Minibinder substitutions against copper resistance protein C

The binder covered a patch of strands and adjoining loops on copper resistance protein C from Alteromonadaceae, where hydrophobic side chains lay among polar and charged ones.

Target sequence: MRLLSVLLLMWSMTAAAHTHLTASVPADNAMLMKAPEALSLTYSAEVIMLNVTVTDSKGKKVPFGFKPVTKATSEFNWTLPTLKPDTYVVNWTIVGKDGHKVQKEYSFMVH

Starting minibinder, 82 residues: DDAADEGVIYPPEELRARMELLFKVVRVVLGEAREKGLMKTEEYQKVLDLYEKLKNGEIPRTNEAFYKLRRVLRPLIDQVFQ

Predicted structure:
């Protein structure tokens, strides 16, 4: 009985943290020979998108027309301005259907 | 773009689910705004007032109210996360 209780607790914890980024373009740790034309984020379920930033290695934000998306959606796309060679960090903040805020980041490089 | 779906009229079951998610998002955003000292702004007060009236039943939870809450929420999100 106690082993089953532990398994159920672990399963419940996994389910509560289920919404996650499943794909991005550029991909995490991508090393691109050409500047990407767009930023794409895909999630495991529909989310509310509160914020996305793209920041260069000097901490400067890249403007790309981001606006919050309060329609529950699983795929998001933005056109990027021309990115110069640098390392870029994408930071994103969502609210999943369980009402929890998730904030994470990943990076890519343009040669 | 939020504007793309504002003409949709959700049936009661779908509206209920969407409103409950929106309430969760509102609670998150209001909490973030409080941490940043934004409680006296017009944007914060509009969201809080409409949210509380919907929660306590002073205003019915209609499609119109759902879209109004989304519209007042967007400027507050911009202030919190800019």
């Amino acid at each position: 009985m106690r082993l089953l209780s532990v398994l159920l607790l672990m399963w419940s914890m996994t389910a509560a943290a289920h919404t996650h980024l499943t794909a991005s373009v550029p991909a995490d740790n991508a090393m691109l020979m050409k500047a990407p034309e767009a930023l794409s984020l895909t999630y495991s379920a529909e989310v509310i998108m509160l914020n996305v930033t793209v920041t260069d290695s000097k901490g400067k934000k890249v403007p790309f027309g981001f606006k919050p998306v309060t329609k529950a959606t699983s795929e998001f796309n933005w056109t990027l301005p021309t990115l110069k060679p640098d390392t870029y960090v994408v930071n994103w903040t969502i609210v999943g259907k369980d009402g929890h805020k998730v904030q994470k980041e990943y990076s890519f490089m343009v040669h | 773009d939020d504007a793309a779906d504002e003409g949709v009229i959700y049936p009661p079951e779908e509206l209920r689910a969407r409103m409950e998610l929106l309430f969760k998002v509102v609670r998150v955003v209001l909490g973030e705004a409080r941490e940043k000292g934004l409680m006296k702004t017009e944007e914060y007060q509009k969201v809080l007032d409409l949210y509380e009236k919907l929660k306590n039943g002073e205003i019915p939870r209609t499609n119109e109210a759902f879209y109004k809450l989304r519209r007042v929420l967007r400027p507050l999100i911009d202030q919190v996360f800019q």

The binder met this surface with helix 1, helix 3 and its N-terminal loop. Each round made substitutions in the parent sequence, meaning the best design up to that point. All structures and outcomes were computed, and none was checked by experiment.

Round 1. The L21I/R70E variant was predicted to be a worse binder than the parent sequence. In helix 1, I21 still lay against target I48 and K97. In helix 3, E70 kept the hydrogen bond to target T70 but lost contact with target K71, and the binder's D2 lost several of its contacts with that loop. A new salt bridge from binder D5 to target K71 apparently did not compensate.

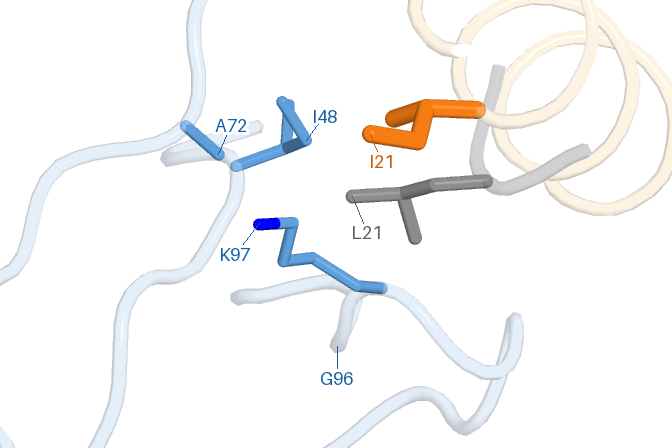
L21I near target I48, A72, G96 and K97, with the old side chain gray, the new one orange and target residues blue. Only one of the repeated predictions is pictured each time, with dashes for its possible hydrogen bonds; only those that persist from model to model count as bonds in the text.

Round 2. The predicted effect of K24E with D78G was strongly negative. In helix 1, K24 had hydrogen-bonded to the backbone of target K97, which glutamate did not do, and the new negative charge sat near target D98. In helix 3, G78 gave up most of the contact with target P68, and glycine also tends to weaken helices. Either change could have been responsible.

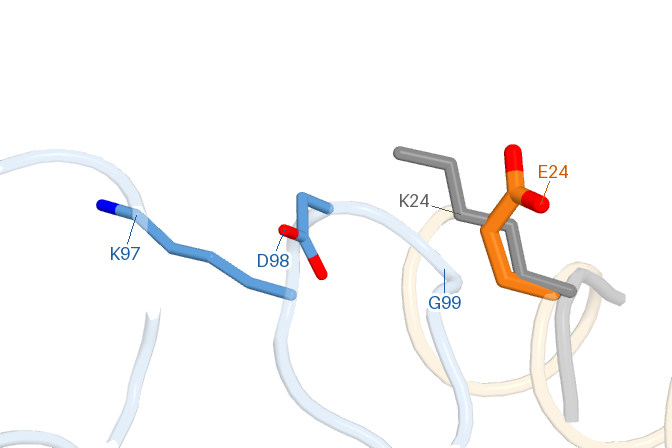
K24E beside target K97, D98 and G99.

Round 3. According to the model, L21S with R70E likely diminished binding by a wide margin. The small, polar S21 only grazed target I48 and T70, the binder shifted, and its D2 lost hydrogen bonds to target T70. Round 1 had also included R70E and suffered less, which suggested that position 21 needed hydrophobic bulk.

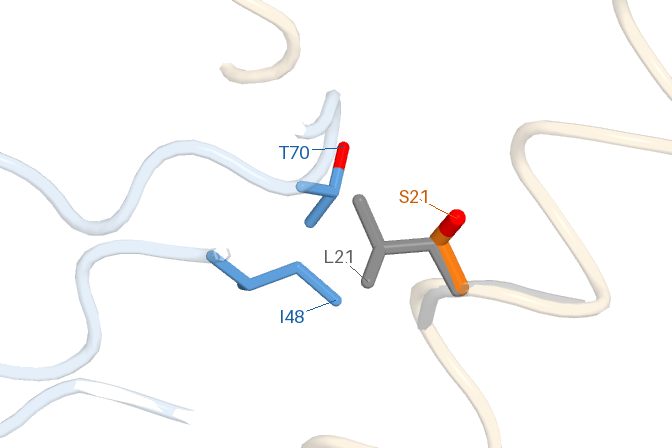
L21S near target I48 and T70, with the old binder laid onto the new pose.

Round 4. V28D with Q82N was predicted to make a much looser binder than the parent sequence. The model could no longer place it with confidence. V28 in helix 1 had rested against target V95 and K101, whereas the terminal Q82 had hardly reached target K61. A charge next to the nonpolar target V95 was the likelier cause.

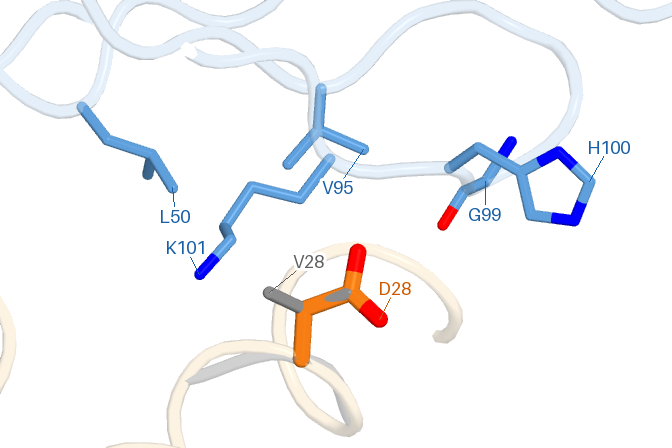
V28D among target L50, V95, G99, H100 and K101, with the variant laid onto the earlier pose.

Round 5. For E32D with F81Y, the predicted call was enhanced binding. The shorter D32 in helix 1 kept the salt bridge to target K101. In helix 3, Y81 stayed against target L50 and N51 and added a hydrogen bond from its backbone to N51, while binder Q82 reached target F66. Neither substitution could be credited alone, and both entered the parent sequence.

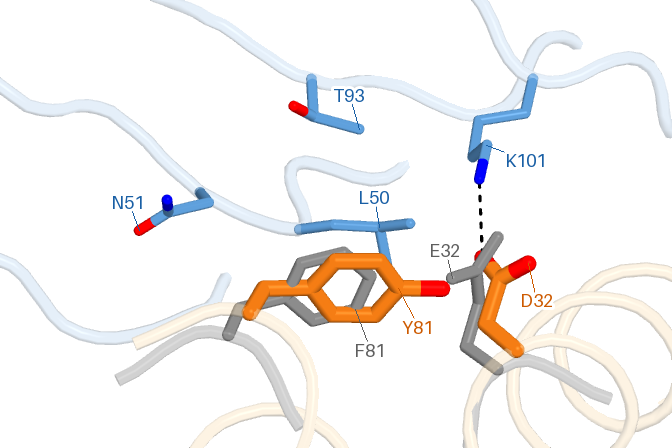
F81Y and E32D with target L50, N51, T93 and K101.

Round 6. With D2F and K24R, the binder was predicted to grip the target far worse. D2 had hydrogen-bonded to the target loop around T70, but phenylalanine, with no polar side-chain group, made no lasting contact. R24 kept the bond to the backbone of target K97 and added contact with target D98, so the loss at position 2 seemed the more probable cause.

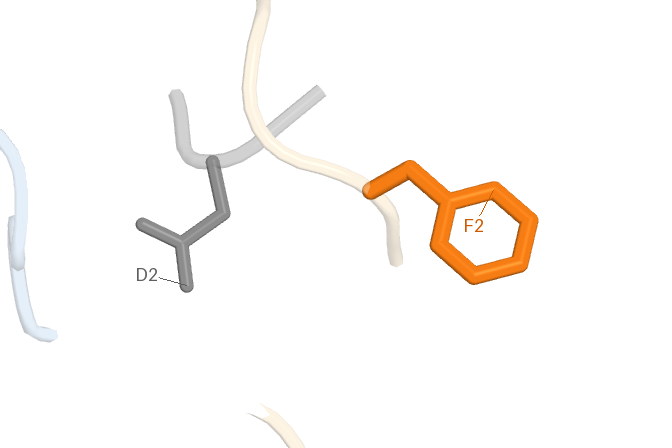
D2F, with the old binder laid onto the new pose and no target residue close enough to draw.

Round 7. The L21F/Y81F variant was modelled as a better binder than the parent sequence. In the parent, L21 had contacted only target K97, whereas the larger F21 spread across target V47, I48, A72, V95, G96 and K97. The ring plausibly filled a largely nonpolar site that leucine had left underused. The restored F81 traded the hydrogen bond to target N51 for contact with target T93. Both substitutions were carried forward.

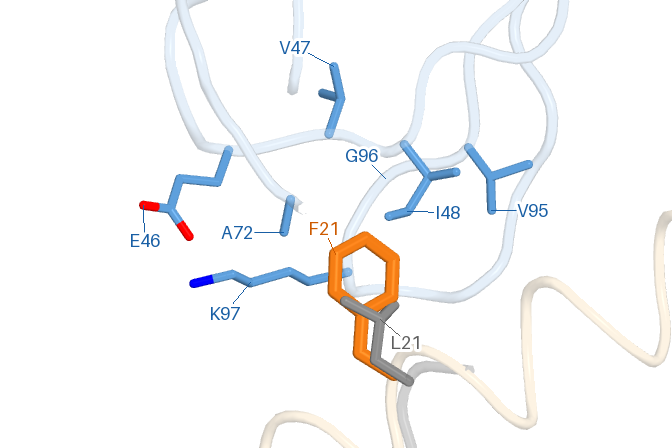
L21F among target E46, V47, I48, A72, V95, G96 and K97.

Round 8. The computed effect of D2E with R70F was sharply negative. E2 left target T70 for a salt bridge with target K67. F70 still touched target T70 but could not replace the arginine's hydrogen bonds, and it lost contact with target K71. Both binder residues thus stopped hydrogen-bonding to the same threonine, which probably explained the decline.

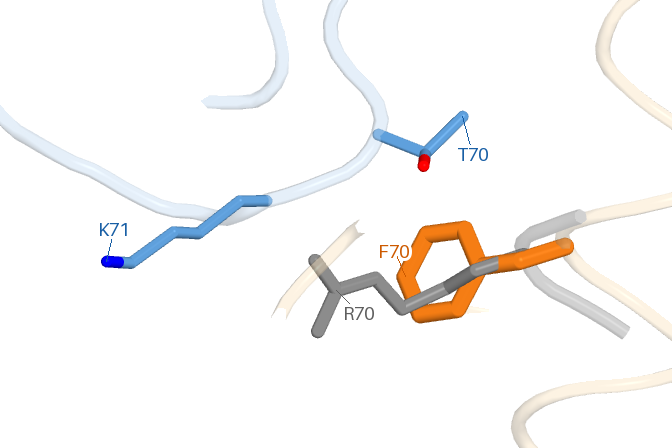
R70F beside target T70 and K71.

Round 9. In the model, D32E with Y67F likely diminished binding severely, leaving the binder's placement uncertain. D32 had paired with target K101, while Y67 in helix 3 had made no consistent contact with the target. The contacts did not explain the result, since glutamate had formed the same salt bridge in the starting design.

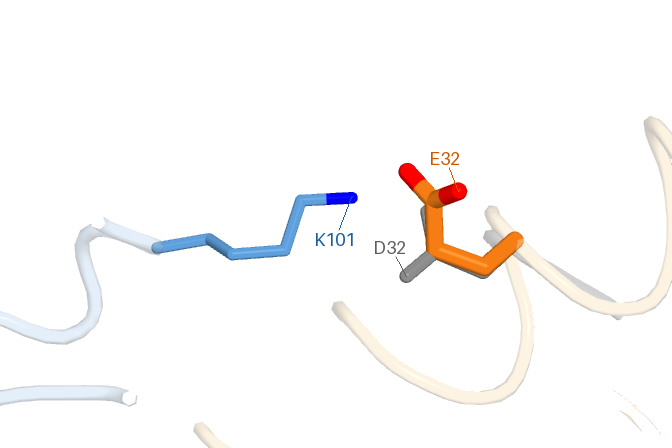
D32E near target K101, with the variant laid onto the earlier pose.

Round 10. E42K with F81Y was predicted to leave the binder neither appreciably tighter nor looser. Position 42 in helix 2 stayed clear of the target with either charge. Y81 regained the hydrogen bond to target N51 and lost target T93. The two rings looked interchangeable, which hinted that the gains in rounds 5 and 7 owed more to D32 and F21. The parent sequence was kept.

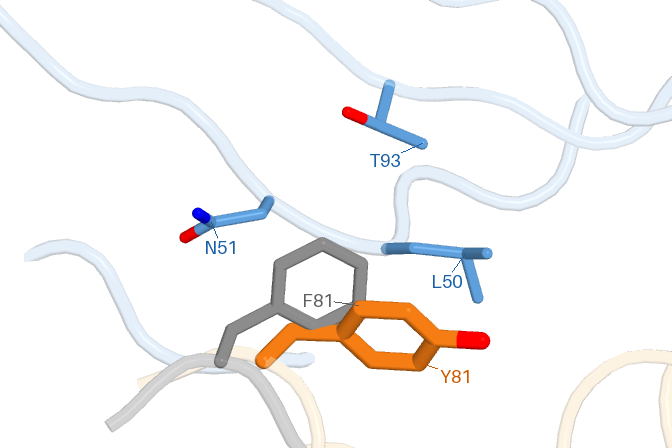
F81Y beside target L50, N51 and T93.

Round 11. For V25A with D32E, the predicted call was greatly reduced binding. No reliable binding arrangement emerged. V25 in helix 1 had covered target I48 and V95, and alanine probably left a gap there. However, D32E had also been present in round 9, so the loss could not be assigned to V25A alone.

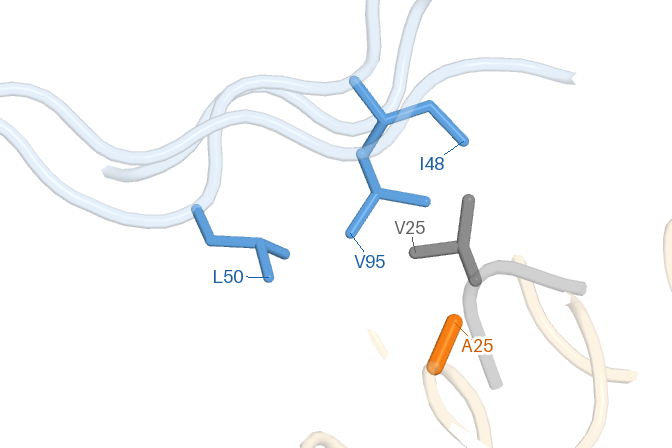
V25A near target I48, L50 and V95.

Round 12. With A4L and I77E, the modelled grip on the target was much worse. The binder's position again became uncertain. A4 in the N-terminal loop had made no regular contact, but I77 in helix 3 had lain against target L50 and P68. Burying a carboxylate between those nonpolar side chains would be costly, making I77E the likelier cause.

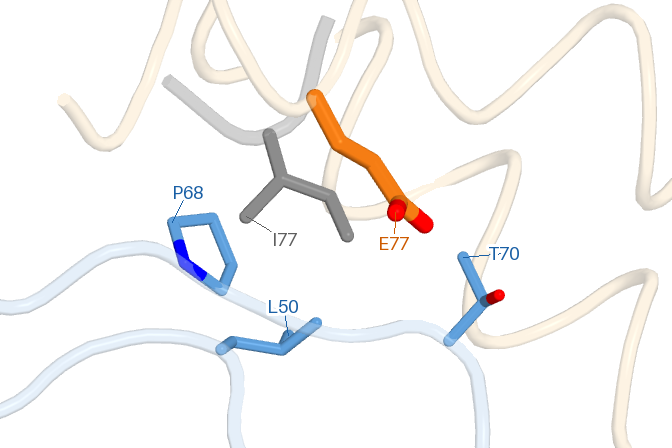
I77E near target L50, P68 and T70.

Round 13. The D2Q/R74G variant was predicted to be about as good a binder as the parent sequence, which stayed in place. Q2 preserved the hydrogen bonds to target T70 and added contact with target V69, suggesting that position 2 needed suitable hydrogen bonding more than a charge. G74 in helix 3 only brushed target P68, where arginine had rested, with no evident net cost.

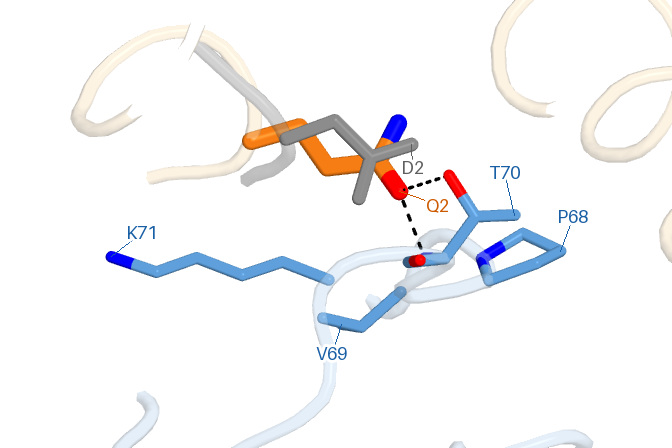
D2Q beside target P68, V69, T70 and K71.

Round 14. The predicted effect of R18Y with F81R was roughly neutral. In helix 1, Y18 hydrogen-bonded to target E46, which arginine had scarcely reached, and touched target A72. R81 gave up target L50 and T93 but hydrogen-bonded to target N51 and the backbone of target F66. Gains and losses may have cancelled, and neither substitution was kept.

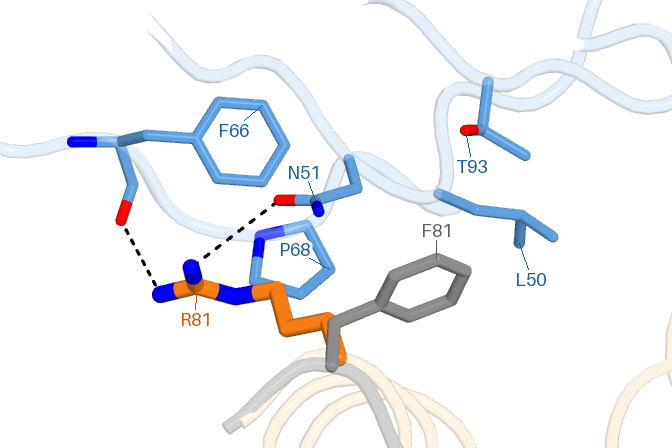
F81R among target L50, N51, F66, P68 and T93.

Round 15. Going by the model, F21E with V25I likely diminished binding a great deal. E21 retained only target K97 from the ring's broad footprint. Nearby, binder K24 lost its bond to the backbone of target K97, and binder V28 lost target V95. Because I25 kept valine's contacts with target I48 and V95, the charge replacing the ring was the more plausible cause.

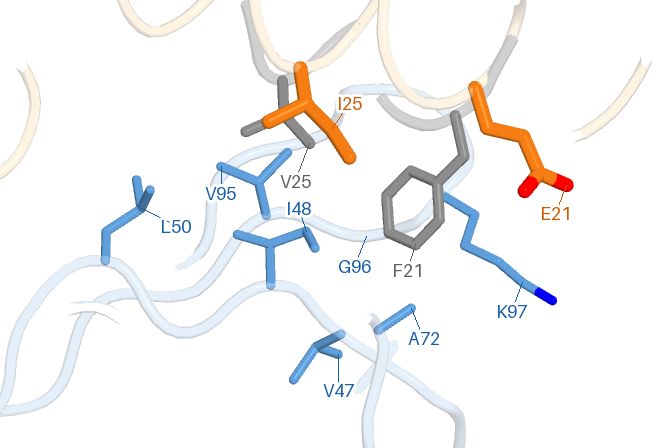
F21E and V25I with target V47, I48, L50, A72, V95, G96 and K97.

Round 16. A4M with R74M was expected to make the binder about as tight as the parent sequence. M4 only skimmed target K71, and M74 lay against target P68 as arginine had. Together with round 13, this suggested that position 74 did not need a positive charge. The parent sequence was unchanged.

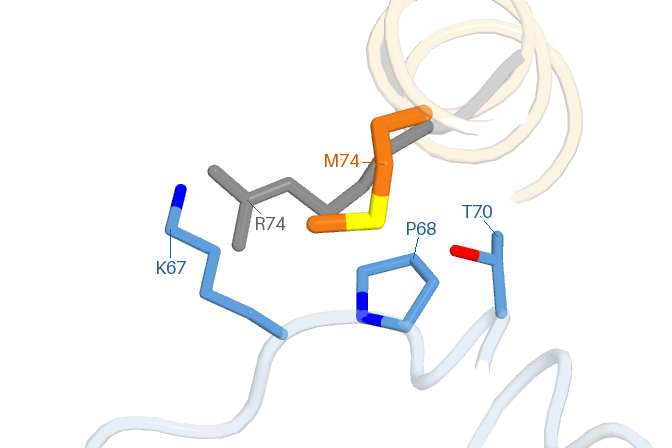
R74M near target K67, P68 and T70.

Round 17. For V25D with F81Y, the predicted call was much weaker binding. The model did not settle on a dependable complex. Y81 had been tolerated in round 10, which pointed to D25. It would have put a charge against the hydrophobic target I48 and V95, where valine had fitted.

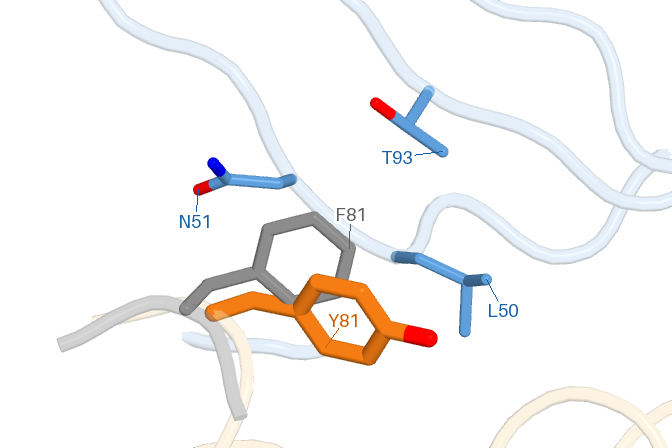
F81Y near target L50, N51 and T93.

Round 18. With F21L and V28T, the binder was computed to grip the target worse. L21 again reached only target K97. T28, similar to valine in shape but polar, kept target K101 and lost target V95. Both changes uncovered nonpolar surface, which likely contributed, and binder R70 also lost its bond to the backbone of target T70.

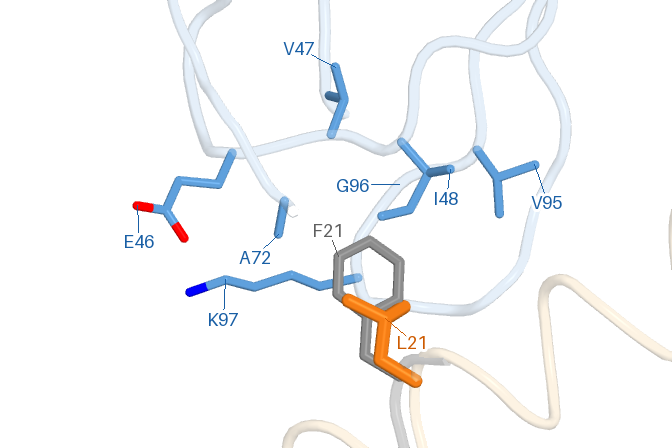
F21L among target E46, V47, I48, A72, V95, G96 and K97.

The best design overall came from round 7 and differed from the start by L21F and E32D. It had a confidently modelled interface and was predicted to bind far better than the starting design.

Final sequence: DDAADEGVIYPPEELRARMEFLFKVVRVVLGDAREKGLMKTEEYQKVLDLYEKLKNGEIPRTNEAFYKLRRVLRPLIDQVFQ

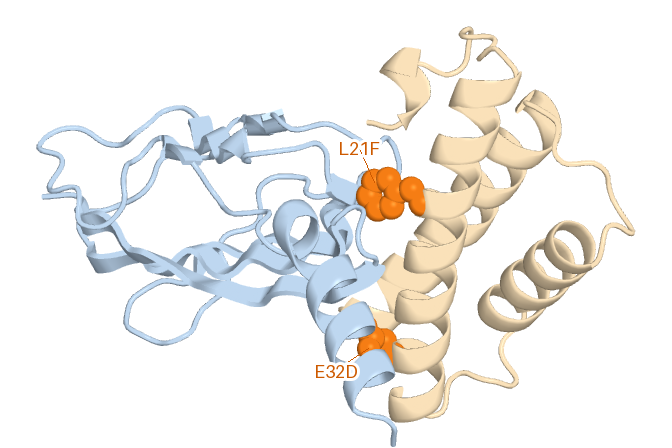
The final complex, with the target pale blue, the binder pale orange and side chains that differ from the start as orange spheres.

Because substitutions came in pairs, the preferences at single positions remained inferences. The predictions favored a hydrophobic center over target I48, L50 and V95, built from a large aromatic ring at binder position 21 and branched nonpolar side chains at 25, 28 and 77. Around it they favored aspartate at 32 facing target K101, lysine at 24 bonding to the backbone of target K97, and hydrogen bonds to target T70 from arginine at 70 and aspartate or glutamine at 2. Phenylalanine and tyrosine both suited position 81, beside target L50 and N51, and position 74 was permissive. The predictions argued against acidic residues at 21, 25, 28 or 77, smaller side chains at 21 or 25, and phenylalanine in place of the residues that hydrogen-bonded to target T70.